# Reshaping a minibinder against a bacterial MEKHLA domain

The target was a bacterial MEKHLA domain-containing protein. Its binding site combined helices, loops and strands, with hydrophobic patches among charged side chains.

Target sequence: MISPWKQERIIIHTQRLLRSYQHWTGEILLNFNDTPEEVAEILFYSPFVLVSHGIEPDPIFNYGNQKALKMWELTWEELTQMPSRKTAEPMVQEERDRLLAETTAKGFVKNYQGVRISSSGKRFLIQDVLIWNVLDEQEQYCGQAAVYSKYMYI

Starting binder, 88 residues: MTIEESFEKAVELFNEYLRLKKRGELTLEIAQRLKEDAERYEFELREYFRENGLDKELLEFLADNYYNIIKLIERGMAEIREEERRRQ

A model of the two together, with the target as the first chain:
């Protein structure tokens, strides 16, 4: 798919991502206000990396902007069929518990870092990651998203 | 320009463009200057990688930010020109 951000469901999801970000953090991720399609395009081509997954027991990615697709070396179709756990080194239980506790209590966590693995096996440390709970139009939990602009290959 | 500086400058340009556009402060002259800044930063990044013999794949990944920012600015310039045409 050449322009996934043109799909109505992705345009709606983009609004969910941005609204939920502001809801939890009080900050605006993308300071741009135009048509929903233009906002979706701007988010897709942004210089930061953004991904989200749904609510499945083994959550599957449901969004990745162009930067994310390039970092993980995946097509949109490949990413949106992939469990998010396959892109990450295992997290020790204490860190997983902390992440869960903070997102449950606050709806988001800042300053997360971790190691991610591209489809070709390249390892990179992501830093200053913000993770937030995604809410639908009825403010119901529908997944989790992460955004960052700092990383290094290791 | 270091790798960290490349990230910072790309995000700064992106945010500055969006802020100006949202406030109605983006003119063709300002947009042209932002585009030239992006072009200069990309050149500096490529020179830094060449001078230090750094990984070409990483260079293209980082430089892609400037390509996308330039395309965004060019779209904004086209919108400004079209809007001015309608007023005439």
């Amino acid at each position: 798919m050449i322009s996934p951000w043109k799909q109505e469901r992705i345009i709606i999801h983009t609004q969910r991502l941005l609204r939920s970000y502001q809801h939890w953090t009080g900050e605006i991720l993308l300071n741009f206000n135009d048509t929903p399609e233009e906002v979706a395009e701007i988010l897709f081509y942004s210089p930061f990396v953004l991904v989200s997954h749904g609510i499945e027991p083994d959550p599957i990615f449901n969004y990745g902007n162009q930067k994310a697709l390039k970092m993980w070396e995946l097509t949109w179709e490949e990413l949106t069929q992939m469990p998010s756990r396959k892109t990450a080194e295992p997290m020790v239980q204490e860190e997983r518990d902390r992440l869960l506790a903070e997102t449950t209590a606050k709806g988001f966590v800042k300053n997360y870092q971790g190691v991610r693995i591209s489809s070709s096996g390249k390892r990179f440390l992501i830093q200053d990651v913000l993770i937030w709970n995604v809410l639908d139009e009825q403010e119901q939990y529908c997944g989790q998203a992460a955004v960052y602009s700092k990383y290094m290959y290791i | 320009m270091t790798i960290e500086e490349s990230f910072e400058k790309a995000v700064e340009l992106f945010n500055e463009y969006l802020r100006l556009k949202k406030r109605g402060e983006l003119t063709l002259e300002i947009a042209q200057r932002l585009k030239e800044d992006a072009e200069r930063y990309e050149f500096e990044l490529r020179e830094y990688f060449r001078e230090n013999g750094l990984d070409k794949e990483l260079l293209e990944f980082l430089a892609d930010n400037y390509y996308n920012i330039i395309k965004l600015i060019e779209r904004g310039m086209a919108e400004i020109r079209e809007e001015e045409r309608r007023r005439q």

Every structure and outcome described here was computed, and none was measured.

The binder's first helix lay along the target's L30, F32, I42 and P47 and reached Y151. Its third helix ran from the target's K122 and Y153, past K67 and K70, to E41. Each step made substitutions in the template, the best binder so far, and was judged against it.

## The third helix and its partners across the site

The first step, N65S in the third helix, made the binder far more likely to bind, by the model. Like asparagine, serine rested against the target's P47 and hydrogen-bonded to K67. The contacts alone did not explain the gain, though the shorter side chain may have made the same bond with less crowding. S65 entered the template.

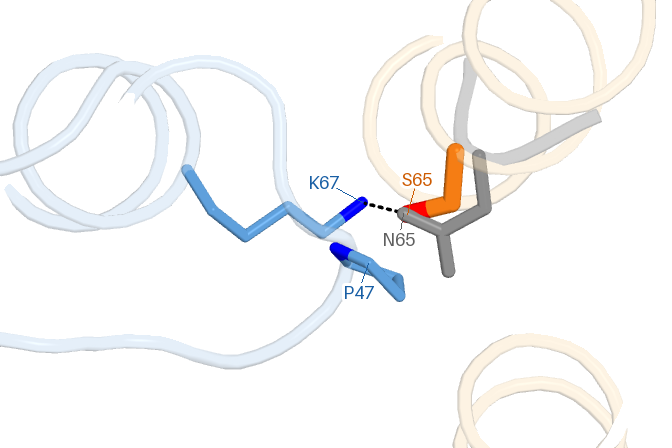
N65S beside the target's P47 and K67, with the old side chain in gray, the new one in orange and target residues in blue. Here and below, any dashes link polar atoms that lie close in one sampled model; the discussion ignores those that don't recur across predictions.

L58A, S65L and R75A together left predicted binding much less likely. The model could not place this variant reliably. In the template, L58 had leaned on the target's Y153, S65 had bonded to K67, and R75 had formed a salt bridge with E41. The substitutions removed bulk, a hydroxyl and a charge at once, so none could be blamed individually.

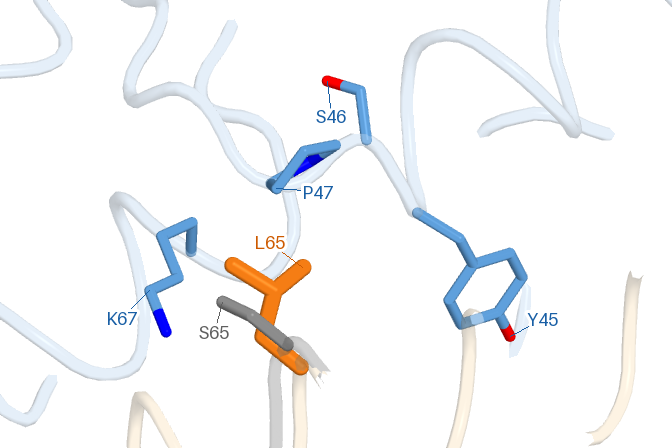
S65L near the target's Y45, S46, P47 and K67, with the variant overlaid on the template's pose.

With R75N alone, the model rated the binder less likely to bind. Asparagine still touched the target's E41 and hydrogen-bonded to it, but the salt bridge was gone. Contacts also shifted elsewhere, with the binder's F7 and L62 leaving the target's Y151. A neutral hydrogen bond seemed a poor replacement for a charge pair, and R75 stayed.

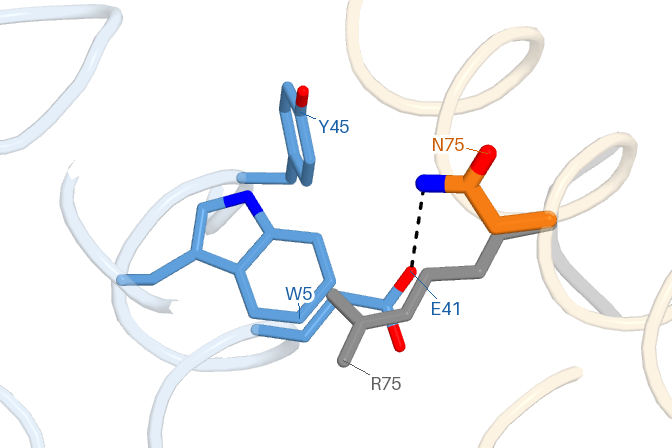
R75N near the target's W5, E41 and Y45, with the old binder overlaid on the new pose.

The next step combined E8P, L18F and E57D, and the computed likelihood of binding fell sharply. No dependable pose emerged. Previously, the binder's E8 and E57 had paired with the target's K150 and K122, while L18 had nestled among L30, F32 and I42. Proline can disrupt a helix, phenylalanine needs more room and aspartate has less reach, so any of them might have contributed.

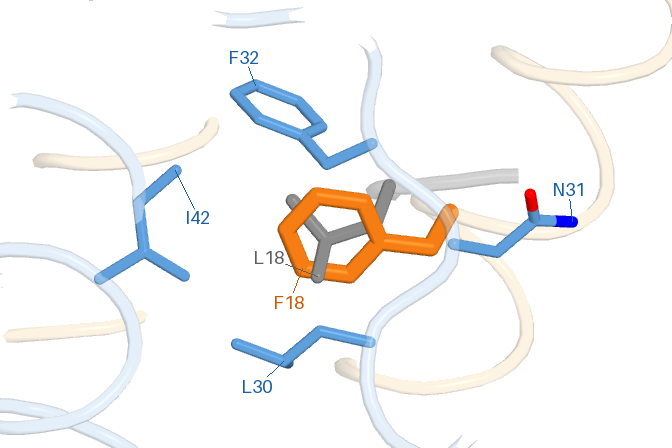
L18F among the target's L30, N31, F32 and I42.

S65W produced a design far less likely to bind, by the model. Its position on the target became uncertain. Tryptophan probably could not fit where serine had sat between the target's P47 and K67, consistent with the earlier preference for serine over asparagine.

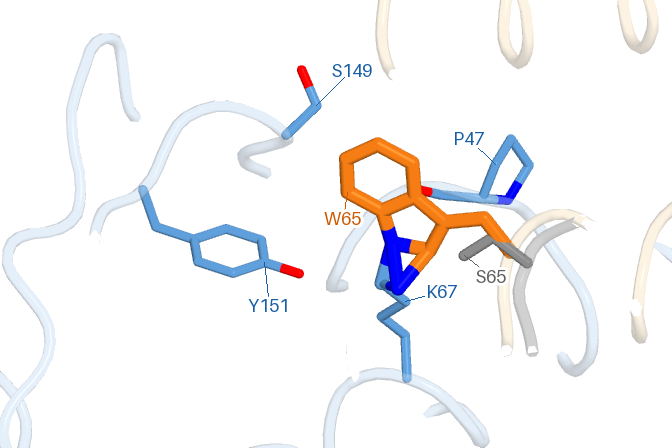
S65W with the target's P47, K67, S149 and Y151.

## The hydrophobic patch around the target's I42 and its rim

F14Y, in the first helix, greatly lowered the predicted chance of binding. Tyrosine kept phenylalanine's contacts with the target's L30, I42, S46 and P47, and even added a hydrogen bond to the backbone of I42. Farther away, the binder's E4 gained a salt bridge to the target's K150, while L62 lost touch with Y151. Burying a hydroxyl in this largely nonpolar patch may have cost more than the new bond repaid.

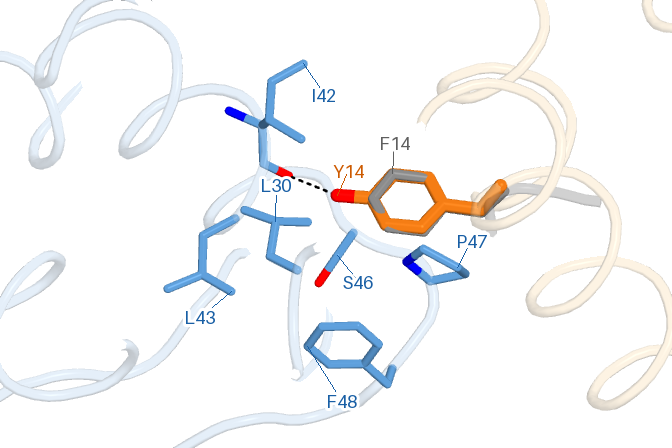
F14Y with the target's L30, I42, L43, S46, P47 and F48.

After R75Q, the model considered binding far less likely. Glutamine only grazed the target's E41, where arginine had made a salt bridge. The binder's D64 also lost its bridge to the target's K70, and S65 slipped off P47, although K21 gained a bridge to E38. Both neutral amides had now fallen short at position 75, suggesting that positive charge mattered there.

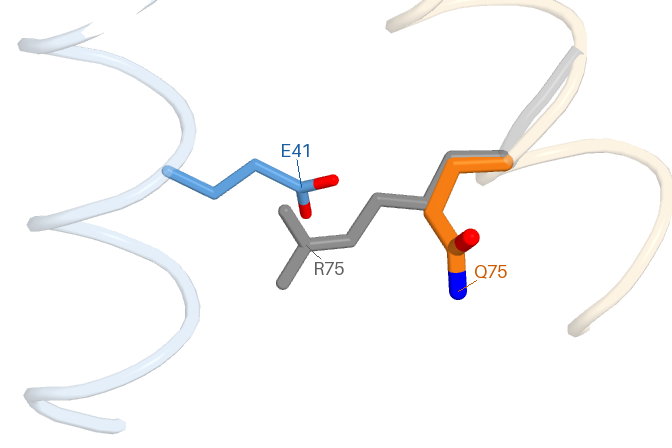
R75Q opposite the target's E41, with the old binder overlaid on the new pose.

V11L made the binder more likely to bind in the prediction. Valine had rested on the target's P47, whereas the longer leucine lightly brushed P47, F48 and S149, and the binder's F7 lost its contact with S149. These light contacts offered no clear explanation, though leucine generally suits a helix better than valine does. L11 joined S65 in the template.

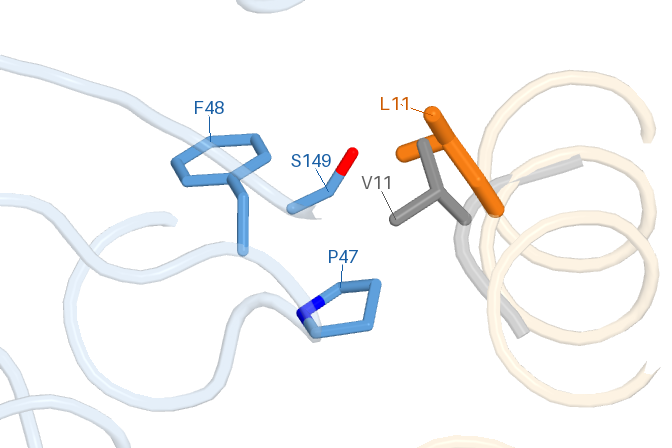
V11L near the target's P47, F48 and S149.

K22A left the modelled likelihood of binding about the same. Lysine had touched and hydrogen-bonded to the target's N31, while alanine scarcely reached N31 and N33. The binder's K21 gained a salt bridge to the target's D34, and F7 returned to S149. The bond to this loop appeared dispensable, but with no gain the template kept K22.

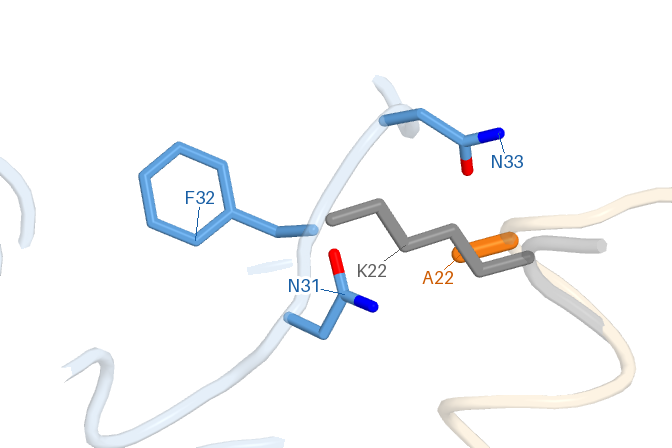
K22A beside the target's N31, F32 and N33.

When F14L, D64V and S65A were combined, the design was much less likely to bind, by the model. It had no trustworthy pose. The step removed the aromatic ring beside the target's I42 and P47, the charge that paired with K70, and the hydroxyl that bonded to K67. Each loss was a plausible cause, but their effects could not be separated.

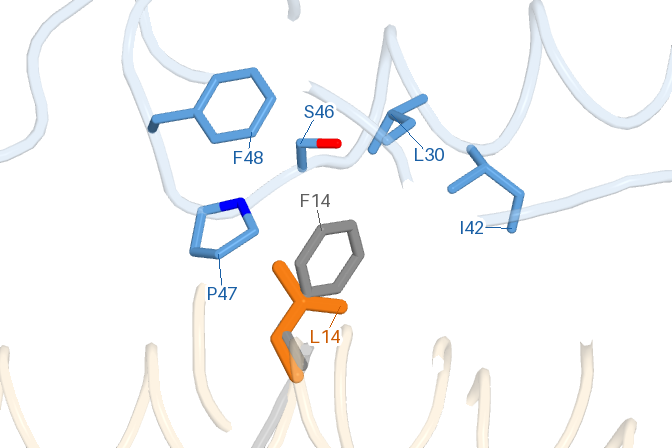
F14L near the target's L30, I42, S46, P47 and F48, with the variant overlaid on the template's pose.

## The ends and charged edges of the interface

F7I, K56E and R75K together raised the predicted likelihood of binding. At position 7, phenylalanine had touched the target's K150 and Y151. Isoleucine lay against S149 and Y151, and the binder's L11 also settled onto S149. Position 56 made no lasting target contact before or after, and K75 preserved the salt bridge to the target's E41, as the charge explanation would suggest. No single substitution could take the credit, and all three were carried forward.

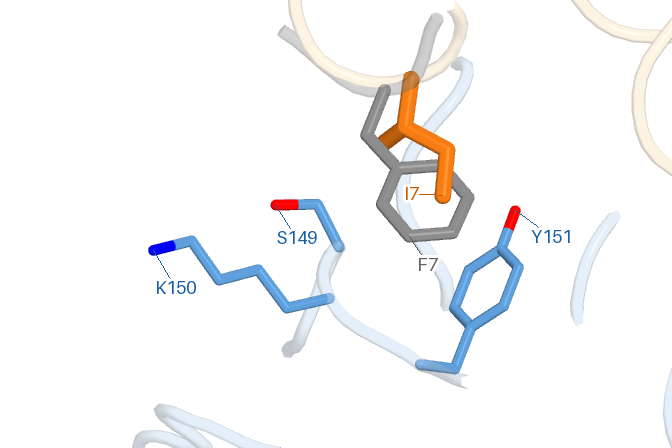
F7I beside the target's S149, K150 and Y151.

Repeated on this new template, K22A again made no appreciable difference to the prediction. Alanine gave up the hydrogen bond to the target's N31 and only skimmed N31 and N33. Polar bonds at an exposed edge compete with water, which may explain why this one counted for little. K22 remained.

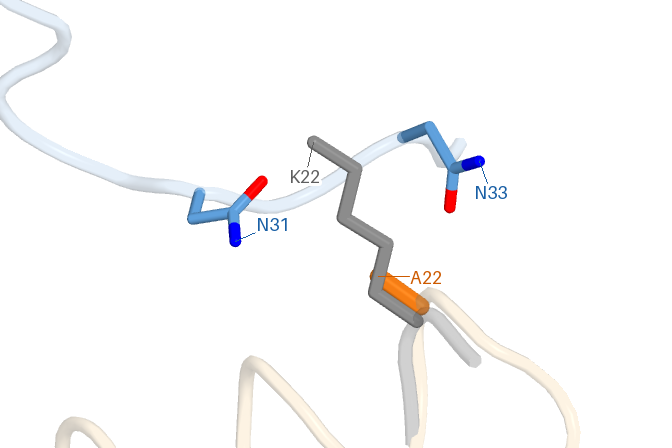
K22A next to the target's N31 and N33.

The D64E variant was about as likely to bind as the template, by the model. Glutamate kept the salt bridge to the target's K70 but lost aspartate's close packing against it, and the binder's K75 gained a bridge to E38. Either acid seemed adequate here, and D64 was retained.

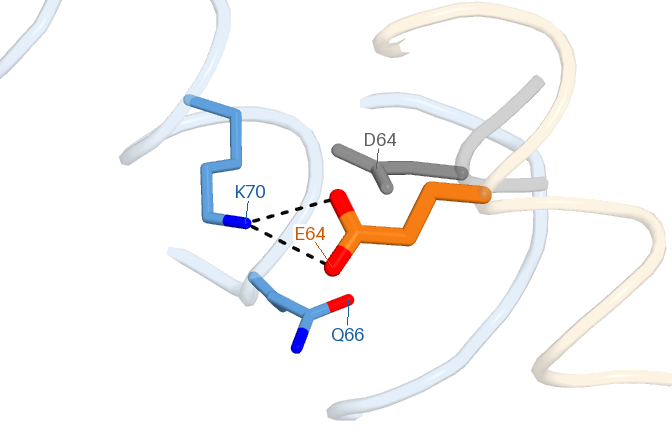
D64E with the target's Q66 and K70.

Combining D64E with Y66F and E79R also left the computed outlook essentially unchanged. E64 again paired with the target's K70, and neither aromatic residue at binder position 66 made steady contact. E79 had sat near the like-charged E38 of the target, whereas R79 formed salt bridges with D34 and E38. Even this apparent electrostatic repair brought no net benefit in the combination, and the template stood.

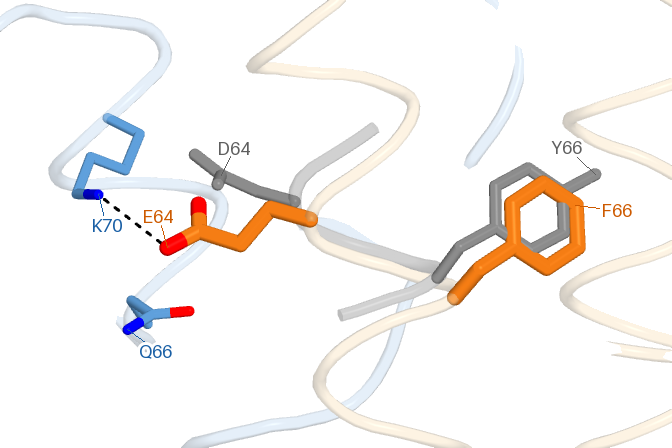
D64E and Y66F, shown with the target's Q66 and K70.

## The surface around the target's Y151 and Y153

With L58N, binding was predicted to be roughly as likely as before. Asparagine kept leucine's contact with the target's Y153 and added a hydrogen bond to Y151. Tyrosines offer both a ring and a polar group, which may explain why either side chain was tolerated. L58 stayed in the template.

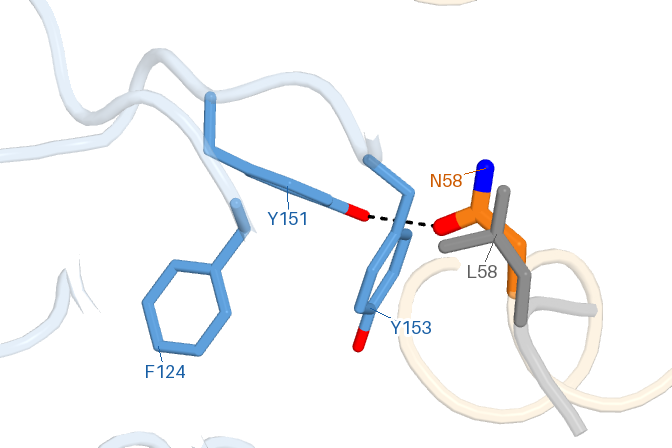
L58N near the target's F124, Y151 and Y153.

L58K, L62M and S65M together made the binder far less likely to bind, by the model. K58 still lay on the target's Y153, M62 on Y151 and M65 on P47, but the hydrogen bond from position 65 to K67 disappeared. That fitted the poor showing of other bulky residues at 65, although the two accompanying substitutions could also have contributed.

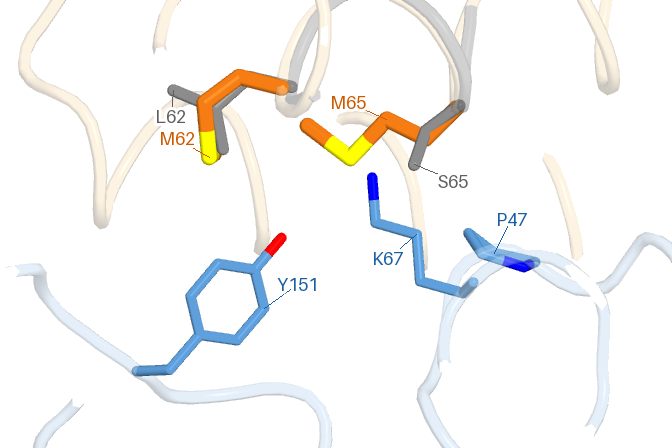
S65M and L62M with the target's P47, K67 and Y151.

I7Y, R19G and L62I had little joint effect on the predicted chance of binding. Y7 kept isoleucine's contacts with the target's S149 and Y151, added K150 and hydrogen-bonded to the backbone of Y151. Meanwhile, I62 only brushed K67 and Y151, where leucine had sat firmly on Y151. Position 19 remained at the fringe of the target's N31. Gains and losses may have cancelled, and the template was kept.

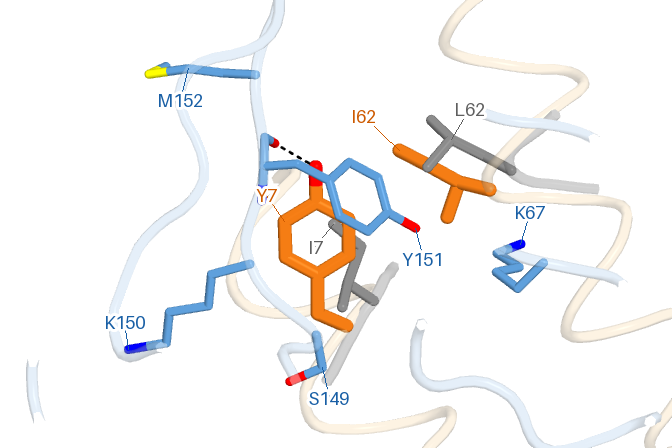
I7Y and L62I near the target's K67, S149, K150, Y151 and M152.

## What this target wants from a binder

The best design carried F7I, V11L, K56E, N65S and R75K. By the model, it was far more likely to bind than the starting binder, and its interface was predicted with confidence.

Final sequence: MTIEESIEKALELFNEYLRLKKRGELTLEIAQRLKEDAERYEFELREYFRENGLDEELLEFLADSYYNIIKLIEKGMAEIREEERRRQ

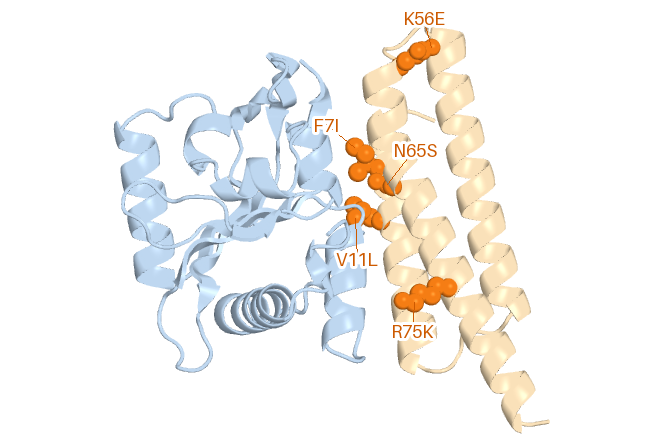
The whole final complex, with the target in pale blue, the binder in pale orange and side chains that differ from the start as orange spheres.

The predictions favored a nonpolar face on the first helix, with F14 against the target's L30, I42, S46 and P47, flanked by L11 and I7 toward S149. The binder's L18 and L72 also covered the target's I42, and F61 lay among K67, K70, M71 and Y151, though these three were never varied on their own.

On the third helix, the model preferred a small polar residue at 65, with serine bonding to the target's K67, and a positive arginine or lysine at 75 facing E41. Either acid at 64 paired with the target's K70, while positions 22 and 58 tolerated changes in character.

The predictions argued against bulk at 65, neutral amides at 75 and an added hydroxyl at 14. They rewarded a good fit and the preserved charge pair with the target's E41 more consistently than extra hydrogen bonds or salt bridges.